Side-chain edits in a minibinder against a COQ10 START domain protein

The starting design was a helical minibinder of 66 residues, modelled against the coenzyme Q-binding protein COQ10 START domain-containing protein from Actinomycetota. Its first helix lay across the target's strands, with phenylalanines in the middle of the interface and polar residues toward either end.

Target sequence: MGAAAHYIEVDAPPQACYDWWRSLRKLPQIMSDVKSVEPKDGADHRTVWTVSGPAGTSLTWEADIVEDAAPQKIAWATVDSADPDVKNAGVVRFDDKGNGRTGVEISLTYDPPAGKLGEAVASLFADPQKKVERAAYEFKTVIEAR

Starting binder: NHIDFLSEEGQYLVRRIFEGFFYLAKLRKMKEEGADEAEYQKLKKEFEELDKETEEFQAYLKKQAQ

Backbone model:
């Protein structure tokens, strides 16, 4: 089980950061492994994630927004379903630094599937600290360009 | 005042935090599906105990990082 967190300051106010993150639909802009995140059946708390898998395949799962404390915090976690063994969760926090600036902390975990599938996708779960650091810098780029 | 997530204590905290999130997702799904109220309340109490312990440990680690 890999888990990582990274902190970065961005030149955007907390509400702007929160608004960008809340739907989770923009995550492919900052996480190259994420192909899409789309609302499930129009729900505002449940999404379907499609993520790059091995050899051009995809992994899919559903996740809920489990904490929503606007504009300071968004947390999500995979829902218990019959399909994938992947457990994935994250939290993003937005600390108001004043003067239109925000401290952003991104924390992510992946719990890879058991057995042969887990072995096949092991590289997708390698080095989660590097993945979260890259996501934070990519987010800084997009939010400051707004 | 950021926690060292590479430390043993940081990894323990992170696992506890995410375990709490999985509890919350399950509780919501139980509610949507009309699960038995006693089962729901039992799981909710388990979450509340975990959440309290997690918050206390997180506060402890943040003090250590100052």
């Amino acid at each position: 089980m890999g888990a990582a967190a990274h902190y970065i300051e961005v030149d955007a106010p907390p509400q702007a950061c929160y608004d960008w993150w809340r739907s989770l639909r923009k995550l492919p802009q900052i996480m190259s492994d994420v192909k899409s995140v789309e609302p499930k059946d129009g729900a505002d708390h449940r999404t379907v994630w499609t993520v790059s898998g091995p050899a051009g395949t995809s992994l899919t799962w559903e996740a809920d927004i489990v904490e929503d404390a606007a504009p300071q915090k968004i947390a999500w976690a995979t829902v218990d379903s019959a399909d994938p063994d992947v457990k994935n969760a994250g939290v993003v926090r937005f600390d108001d630094k004043g003067n239109g600036r925000t401290g952003v902390e991104i924390s992510l975990t992946y719990d890879p599937p058991a057995g042969k599938l887990g072995e096949a996708v092991a590289s997708l779960f390698a080095d989660p600290q590097k993945k979260v650091e890259r996501a934070a810098y990519e987010f800084k780029t997009v939010i400051e360009a707004r | 005042n950021h926690i060292d997530f590479l430390s043993e204590e940081g990894q323990y905290l992170v696992r506890r935090i995410f375990e709490g999130f999985f509890y919350l997702a399950k509780l919501r799904k139980m509610k949507e599906e009309g699960a038995d109220e006693a089962e729901y309340q039992k799981l909710k109490k388990e979450f509340e105990e975990l959440d309290k312990e997690t918050e206390e440990f997180q506060a402890y680690l943040k003090k250590q990082a100052q």

None of these binders was made or tested, and all structures and binding effects were computed predictions. Each round edited the working design, meaning the best binder up to that point.

The first edit, Q11R, replaced a glutamine that hydrogen-bonded to the backbone of target Ala3. With arginine swapped in, the binder was predicted to be far weaker, and the edit was dropped. The variant could not be placed reliably on the target. Possibly the longer, charged side chain did not fit where glutamine had met the backbone.

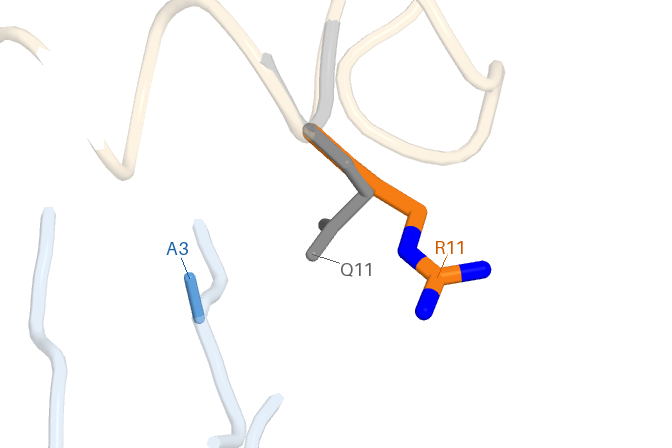
Q11R near target Ala3, with the variant laid onto the earlier design's pose, the old side chain gray, the new one orange and the target blue. Dashes in these pictures mark polar contacts in a single prediction; the text goes by what most predictions agree on, which may be fewer bonds.

Round two tried E32F, at a glutamate that formed a salt bridge with target Arg46. Set against the working design, the variant had far inferior predicted binding and was discarded. Its position on the target was uncertain, but a phenyl ring cannot form a salt bridge, so the lost charge pair was a plausible cause.

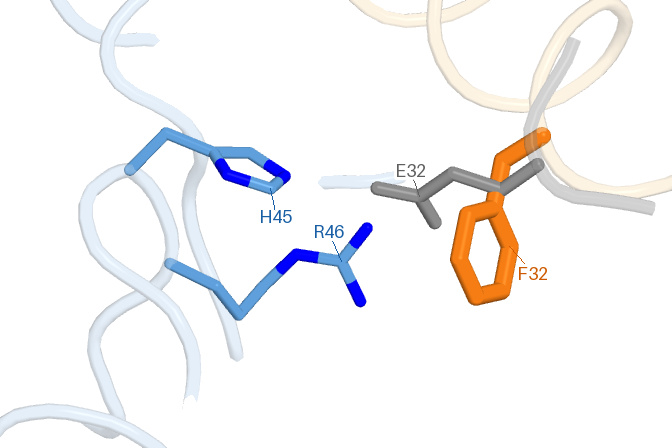
E32F beside target His45 and Arg46.

Next came R28Y. Binder Arg28 rested against target His45 and Asp64, formed a salt bridge with the latter, and hydrogen-bonded to the backbone of target Ile65. The edit made predicted binding weaker, so arginine stayed. No dependable arrangement of the complex emerged, though a rigid, neutral ring may have been a poor substitute for a flexible cation beside an aspartate.

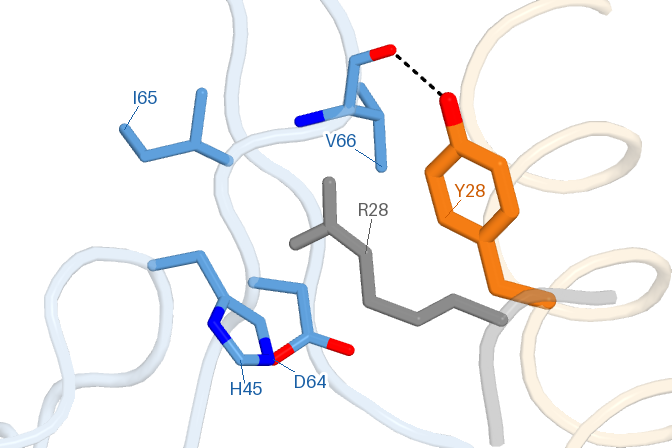
R28Y with target His45, Asp64, Ile65 and Val66.

In round four, V14L changed a valine that touched only Ala3 on the target. The variant was expected to surpass the working design, and it took that design's place. Leu14 lay along target Ala3, Ala4 and Ala5. Alanines offer a low, nonpolar surface, and leucine's extra reach probably let it cover more of that surface.

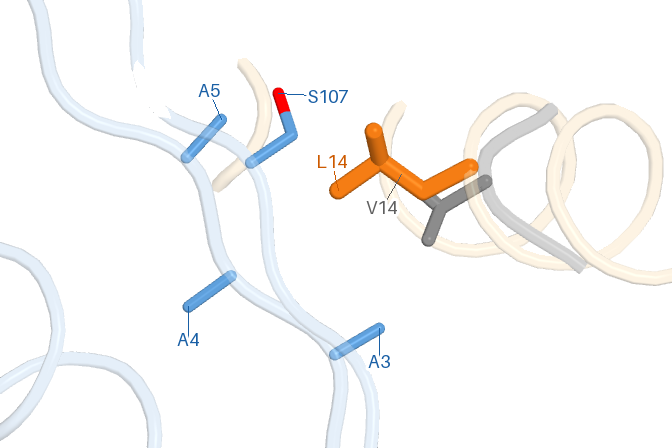
V14L with target Ala3, Ala4, Ala5 and Ser107.

Round five combined L6F and F22I. Binder Leu6, in a loop, touched target Gln129, while Phe22 sat against target Ala77, Lys87, Asn88 and Ala89. With both swaps, the binder ended up far weaker in the prediction, and neither was kept. There was no trustworthy model of the new contacts. Short, branched isoleucine may have failed to fill the ring's place, but its effect could not be separated from that of L6F.

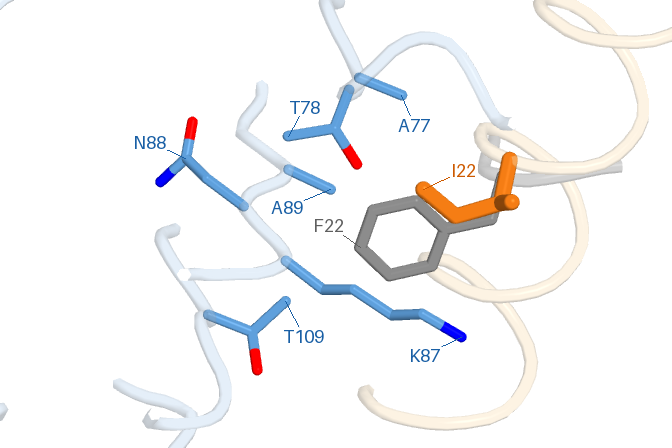
F22I among target Ala77, Lys87, Asn88 and Ala89.

F18H altered the centre of the interface, where binder Phe18 covered target Ala3, Ala89, Gly90, Ser107, Leu108 and Thr109. Compared with the working design, its computed binding was about the same, and phenylalanine remained. His18 kept much of the packing and hydrogen-bonded to target Ser107. Elsewhere, binder Phe21 traded target Glu67 for Ala89, and binder Lys29 lost a hydrogen bond. A flat, polar ring seemed acceptable on a patch that included hydroxyl groups.

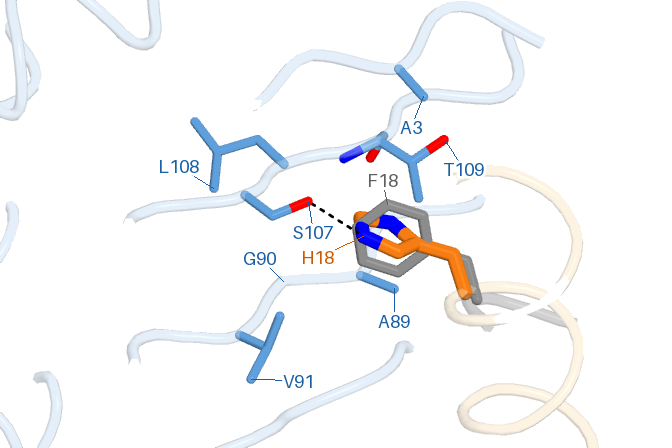
F18H over target Ala89, Gly90, Ser107, Leu108 and Thr109.

Round seven paired L14N with F21Y. The leucine lay on target Ala3 through Ala5, and the phenylalanine on target Val66, Glu67, Ala75 and Val91. The pair made essentially no difference to predicted binding and was not adopted. Asn14 hydrogen-bonded to target Ser107 and Tyr21 to target Glu67. These bonds may have offset the packing lost at the alanines and along the binder's opening loop, where His2, Phe5 and Leu6 all gave up contacts.

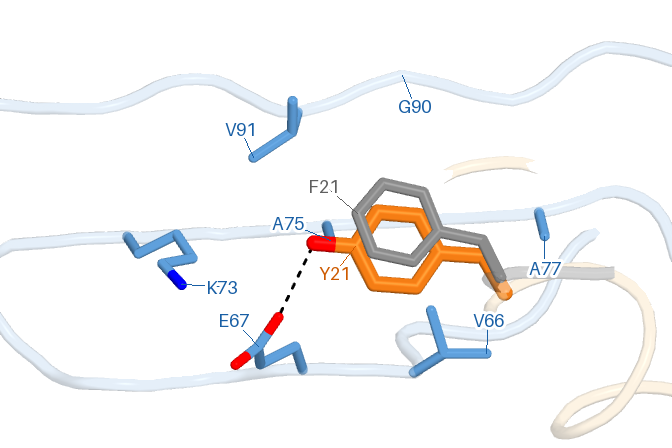
F21Y with target Val66, Glu67, Ala75 and Val91.

I17E and F47Y followed, in the first and second helices respectively. Neither original residue had a steady contact with the target. Given both edits, the variant was expected to bind better, and it became the working design. Glu17 formed a salt bridge with target Arg93, whereas Tyr47 only grazed target Glu67. The new charge pair offered a plausible explanation, although neither edit was tried alone.

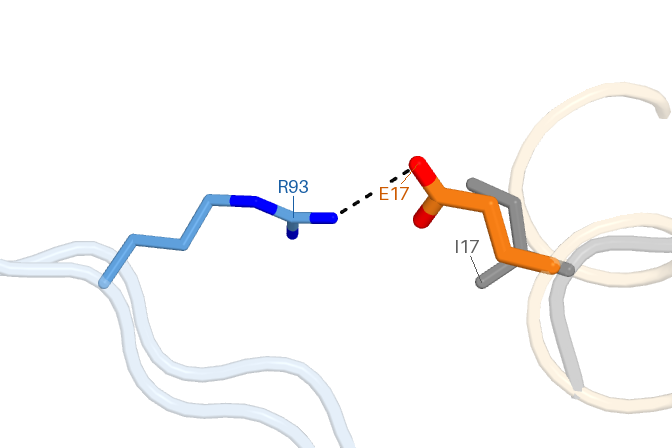
I17E beside target Arg93.

Round nine tried F22N, at a ring that now touched target Met1, Ala77, Lys87, Asn88, Ala89 and Thr109. Swapping in asparagine gave a weaker predicted binder, which was set aside. Asn22 made only a glancing contact with target Ala77, and binder Glu32 sat near the similarly charged target Asp64. The small amide probably left bare much of the surface that the ring had buried.

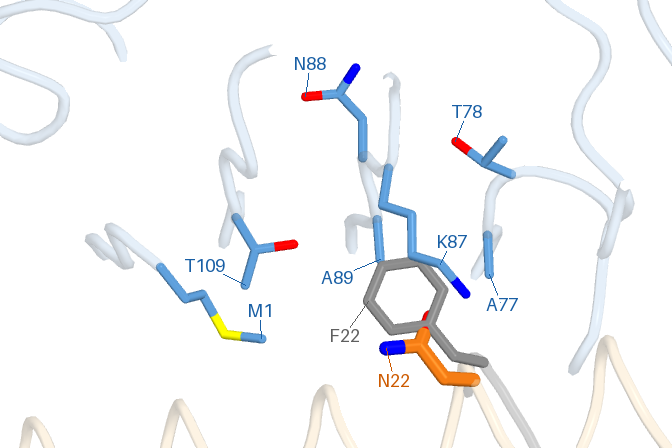
F22N with target Met1, Ala77, Lys87, Asn88, Ala89 and Thr109.

K29V replaced a lysine that leaned on target Val79 and hydrogen-bonded to the backbone of target Asp80. Its modelled binding was hard to distinguish from that of the working design, which was retained. Val29 still touched target Val79, although the hydrogen bond disappeared and binder Leu24 lost contact with target Glu67. That bond to a target loop apparently contributed little, perhaps because water could replace it.

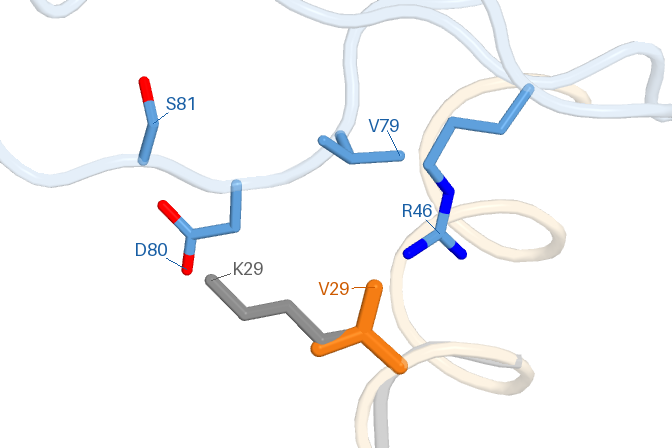
K29V near target Arg46, Val79, Asp80 and Ser81.

In round eleven, Q58R changed a glutamine on the second helix that had no consistent target contact. The edit made predicted binding far stronger and was carried forward. Arg58 formed a salt bridge with target Glu105 and lay against target Arg93, despite their like charges. Binder His2 also gained a hydrogen bond to target Glu105, while binder Phe18 and Phe21 reached target Val91 and Lys73, respectively. The flat guanidinium groups of arginines can stack when nearby carboxylates balance them, which may have helped anchor the second helix.

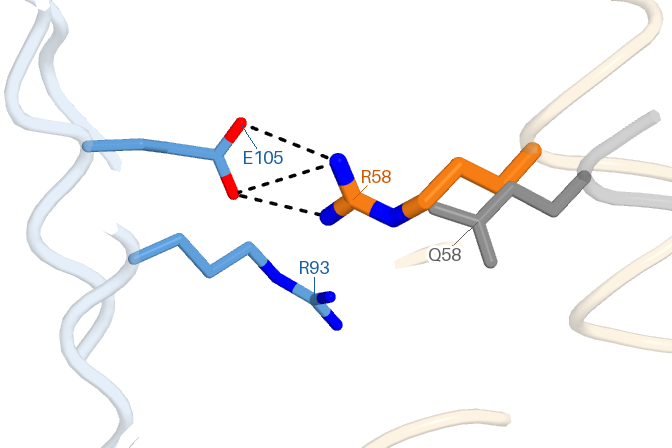
Q58R with target Arg93 and Glu105.

F21Y was then tried alone, with binder Phe21 resting on target Val66, Lys73, Ala75 and Val91. The variant was expected to roughly equal the working design and did not replace it. Tyr21 preserved those contacts and added hydrogen bonds to target Lys73 and Arg93, while binder Leu24 parted from target Glu67. The new bonds may only have repaid the cost of taking the hydroxyl out of water.

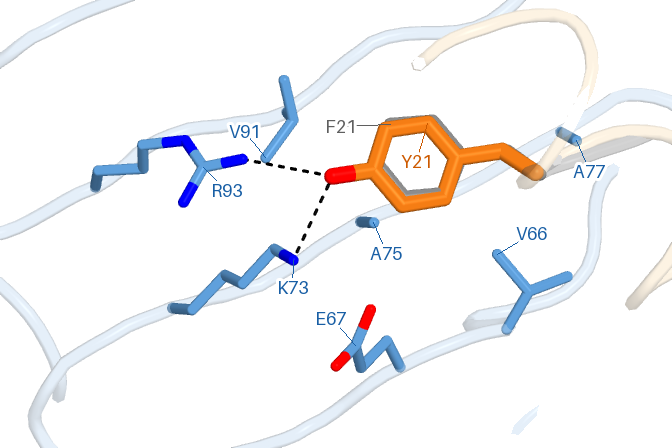
F21Y among target Val66, Lys73, Ala75, Val91 and Arg93.

Round thirteen joined H2E to F21I. Binder His2 touched target Tyr7 and hydrogen-bonded to target Glu105, and Phe21 occupied the same largely nonpolar patch as before. With both swapped in, predicted binding ended up about level, so the working design stood. Glu2 kept the tyrosine contact without the hydrogen bond, and Ile21 touched only Ala75 and Val91 on the target. A new salt bridge from binder Lys29 to target Asp80 may have provided some compensation.

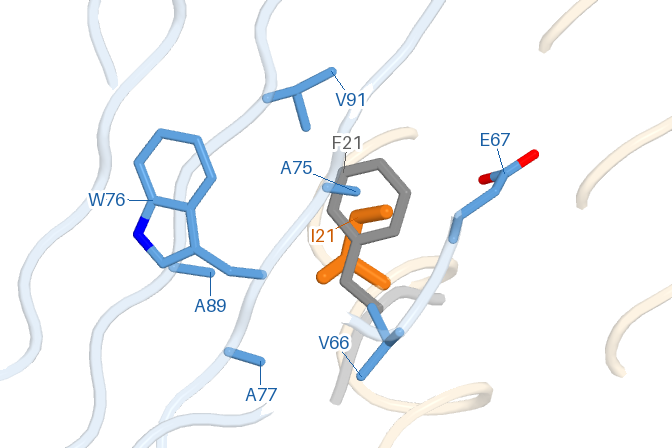
F21I with target Val66, Glu67, Ala75 and Val91.

R58K exchanged the arginine that lay against target Arg93 and paired with target Glu105. Against the working design, the variant's computed binding was far inferior, and the edit was rejected. Lys58 remained near the positive charge of target Arg93 but had neither the packing nor the salt bridge. The contacts that binder His2, Phe18 and Phe21 had gained with Arg58 also vanished. This suggested that the site needed arginine's reach and shape as well as its charge.

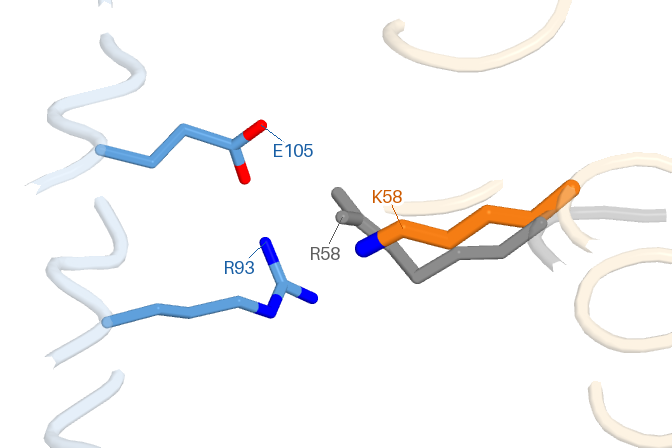
R58K with target Arg93 and Glu105.

Round fifteen combined L6K, at the leucine touching target Gln129, with F18H, at the central ring spanning target Ala3, Ala89 through Val91 and Ser107 through Thr109. Together they left predicted binding about unchanged, and neither was taken forward. Lys6 kept its contact and added a salt bridge to target Glu133, while His18 hydrogen-bonded to target Ser107 and Thr109 but lost Ala89 and Val91. Polar gains seemed to balance reduced packing.

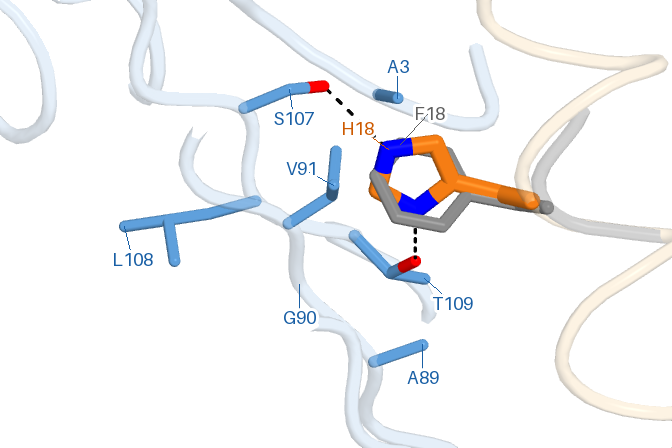
F18H with target Ala3, Gly90, Ser107, Leu108 and Thr109.

R28K replaced the arginine that touched target His45, paired with target Asp64 and bonded to the backbone of target Ile65. The variant was expected to bind about as well as the working design, so arginine was kept. Lys28 lay against target His45 and Asp64 without either polar link. Since tyrosine had fared worse here, a flexible, positive side chain may have mattered more than those particular bonds.

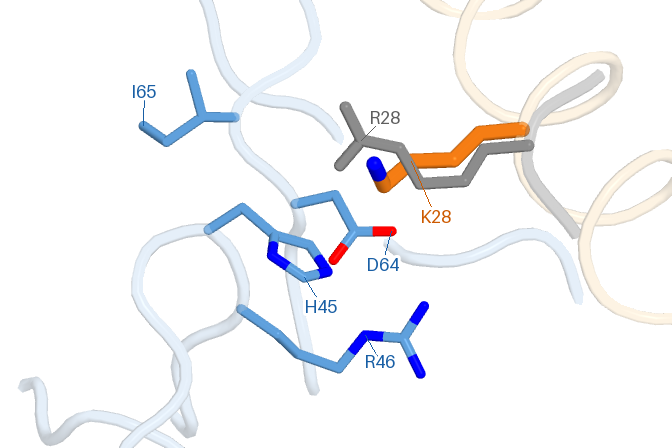
R28K near target His45, Arg46, Asp64 and Ile65.

The best design overall carried V14L, I17E, F47Y and Q58R. It was predicted to bind far better than the start, and its interface was modelled with confidence.

Final binder: NHIDFLSEEGQYLLRREFEGFFYLAKLRKMKEEGADEAEYQKLKKEYEELDKETEEFRAYLKKQAQ

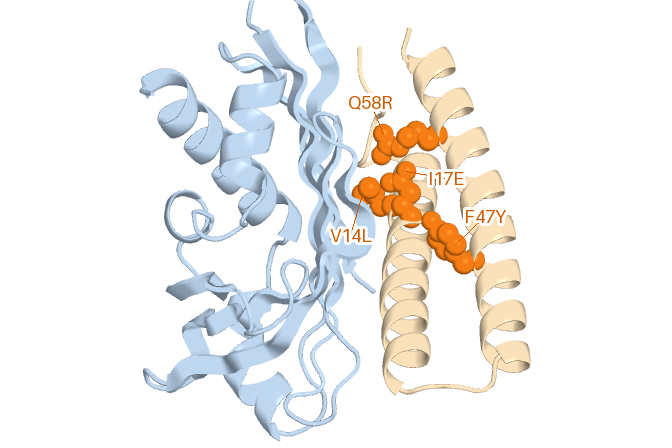
The whole final complex, with the target pale blue, the binder pale orange and the side chains that differ from the start as orange spheres.

Against this target, the predictions favored a largely nonpolar helix face across the strands, with binder Leu14 on the alanines and rings at positions 18 and 22. Histidine could stand in at 18, and position 21 accepted tyrosine or, within a paired edit, isoleucine. Extra hydrogen bonds in this central region brought no clear predicted gain, and position 29 tolerated valine.

Around that centre, the predictions favored specific polar partners: binder Gln11 for the backbone of target Ala3, a flexible cation at 28 near target Asp64, and Glu32 for target Arg46. Arg58 at target Glu105 and Arg93 gave the largest predicted improvement, with binder Glu17 as a plausible support. The changes to avoid were arginine at 11, aromatic replacements for the charges at 28 and 32, a small polar residue at 22, and lysine in place of arginine at 58.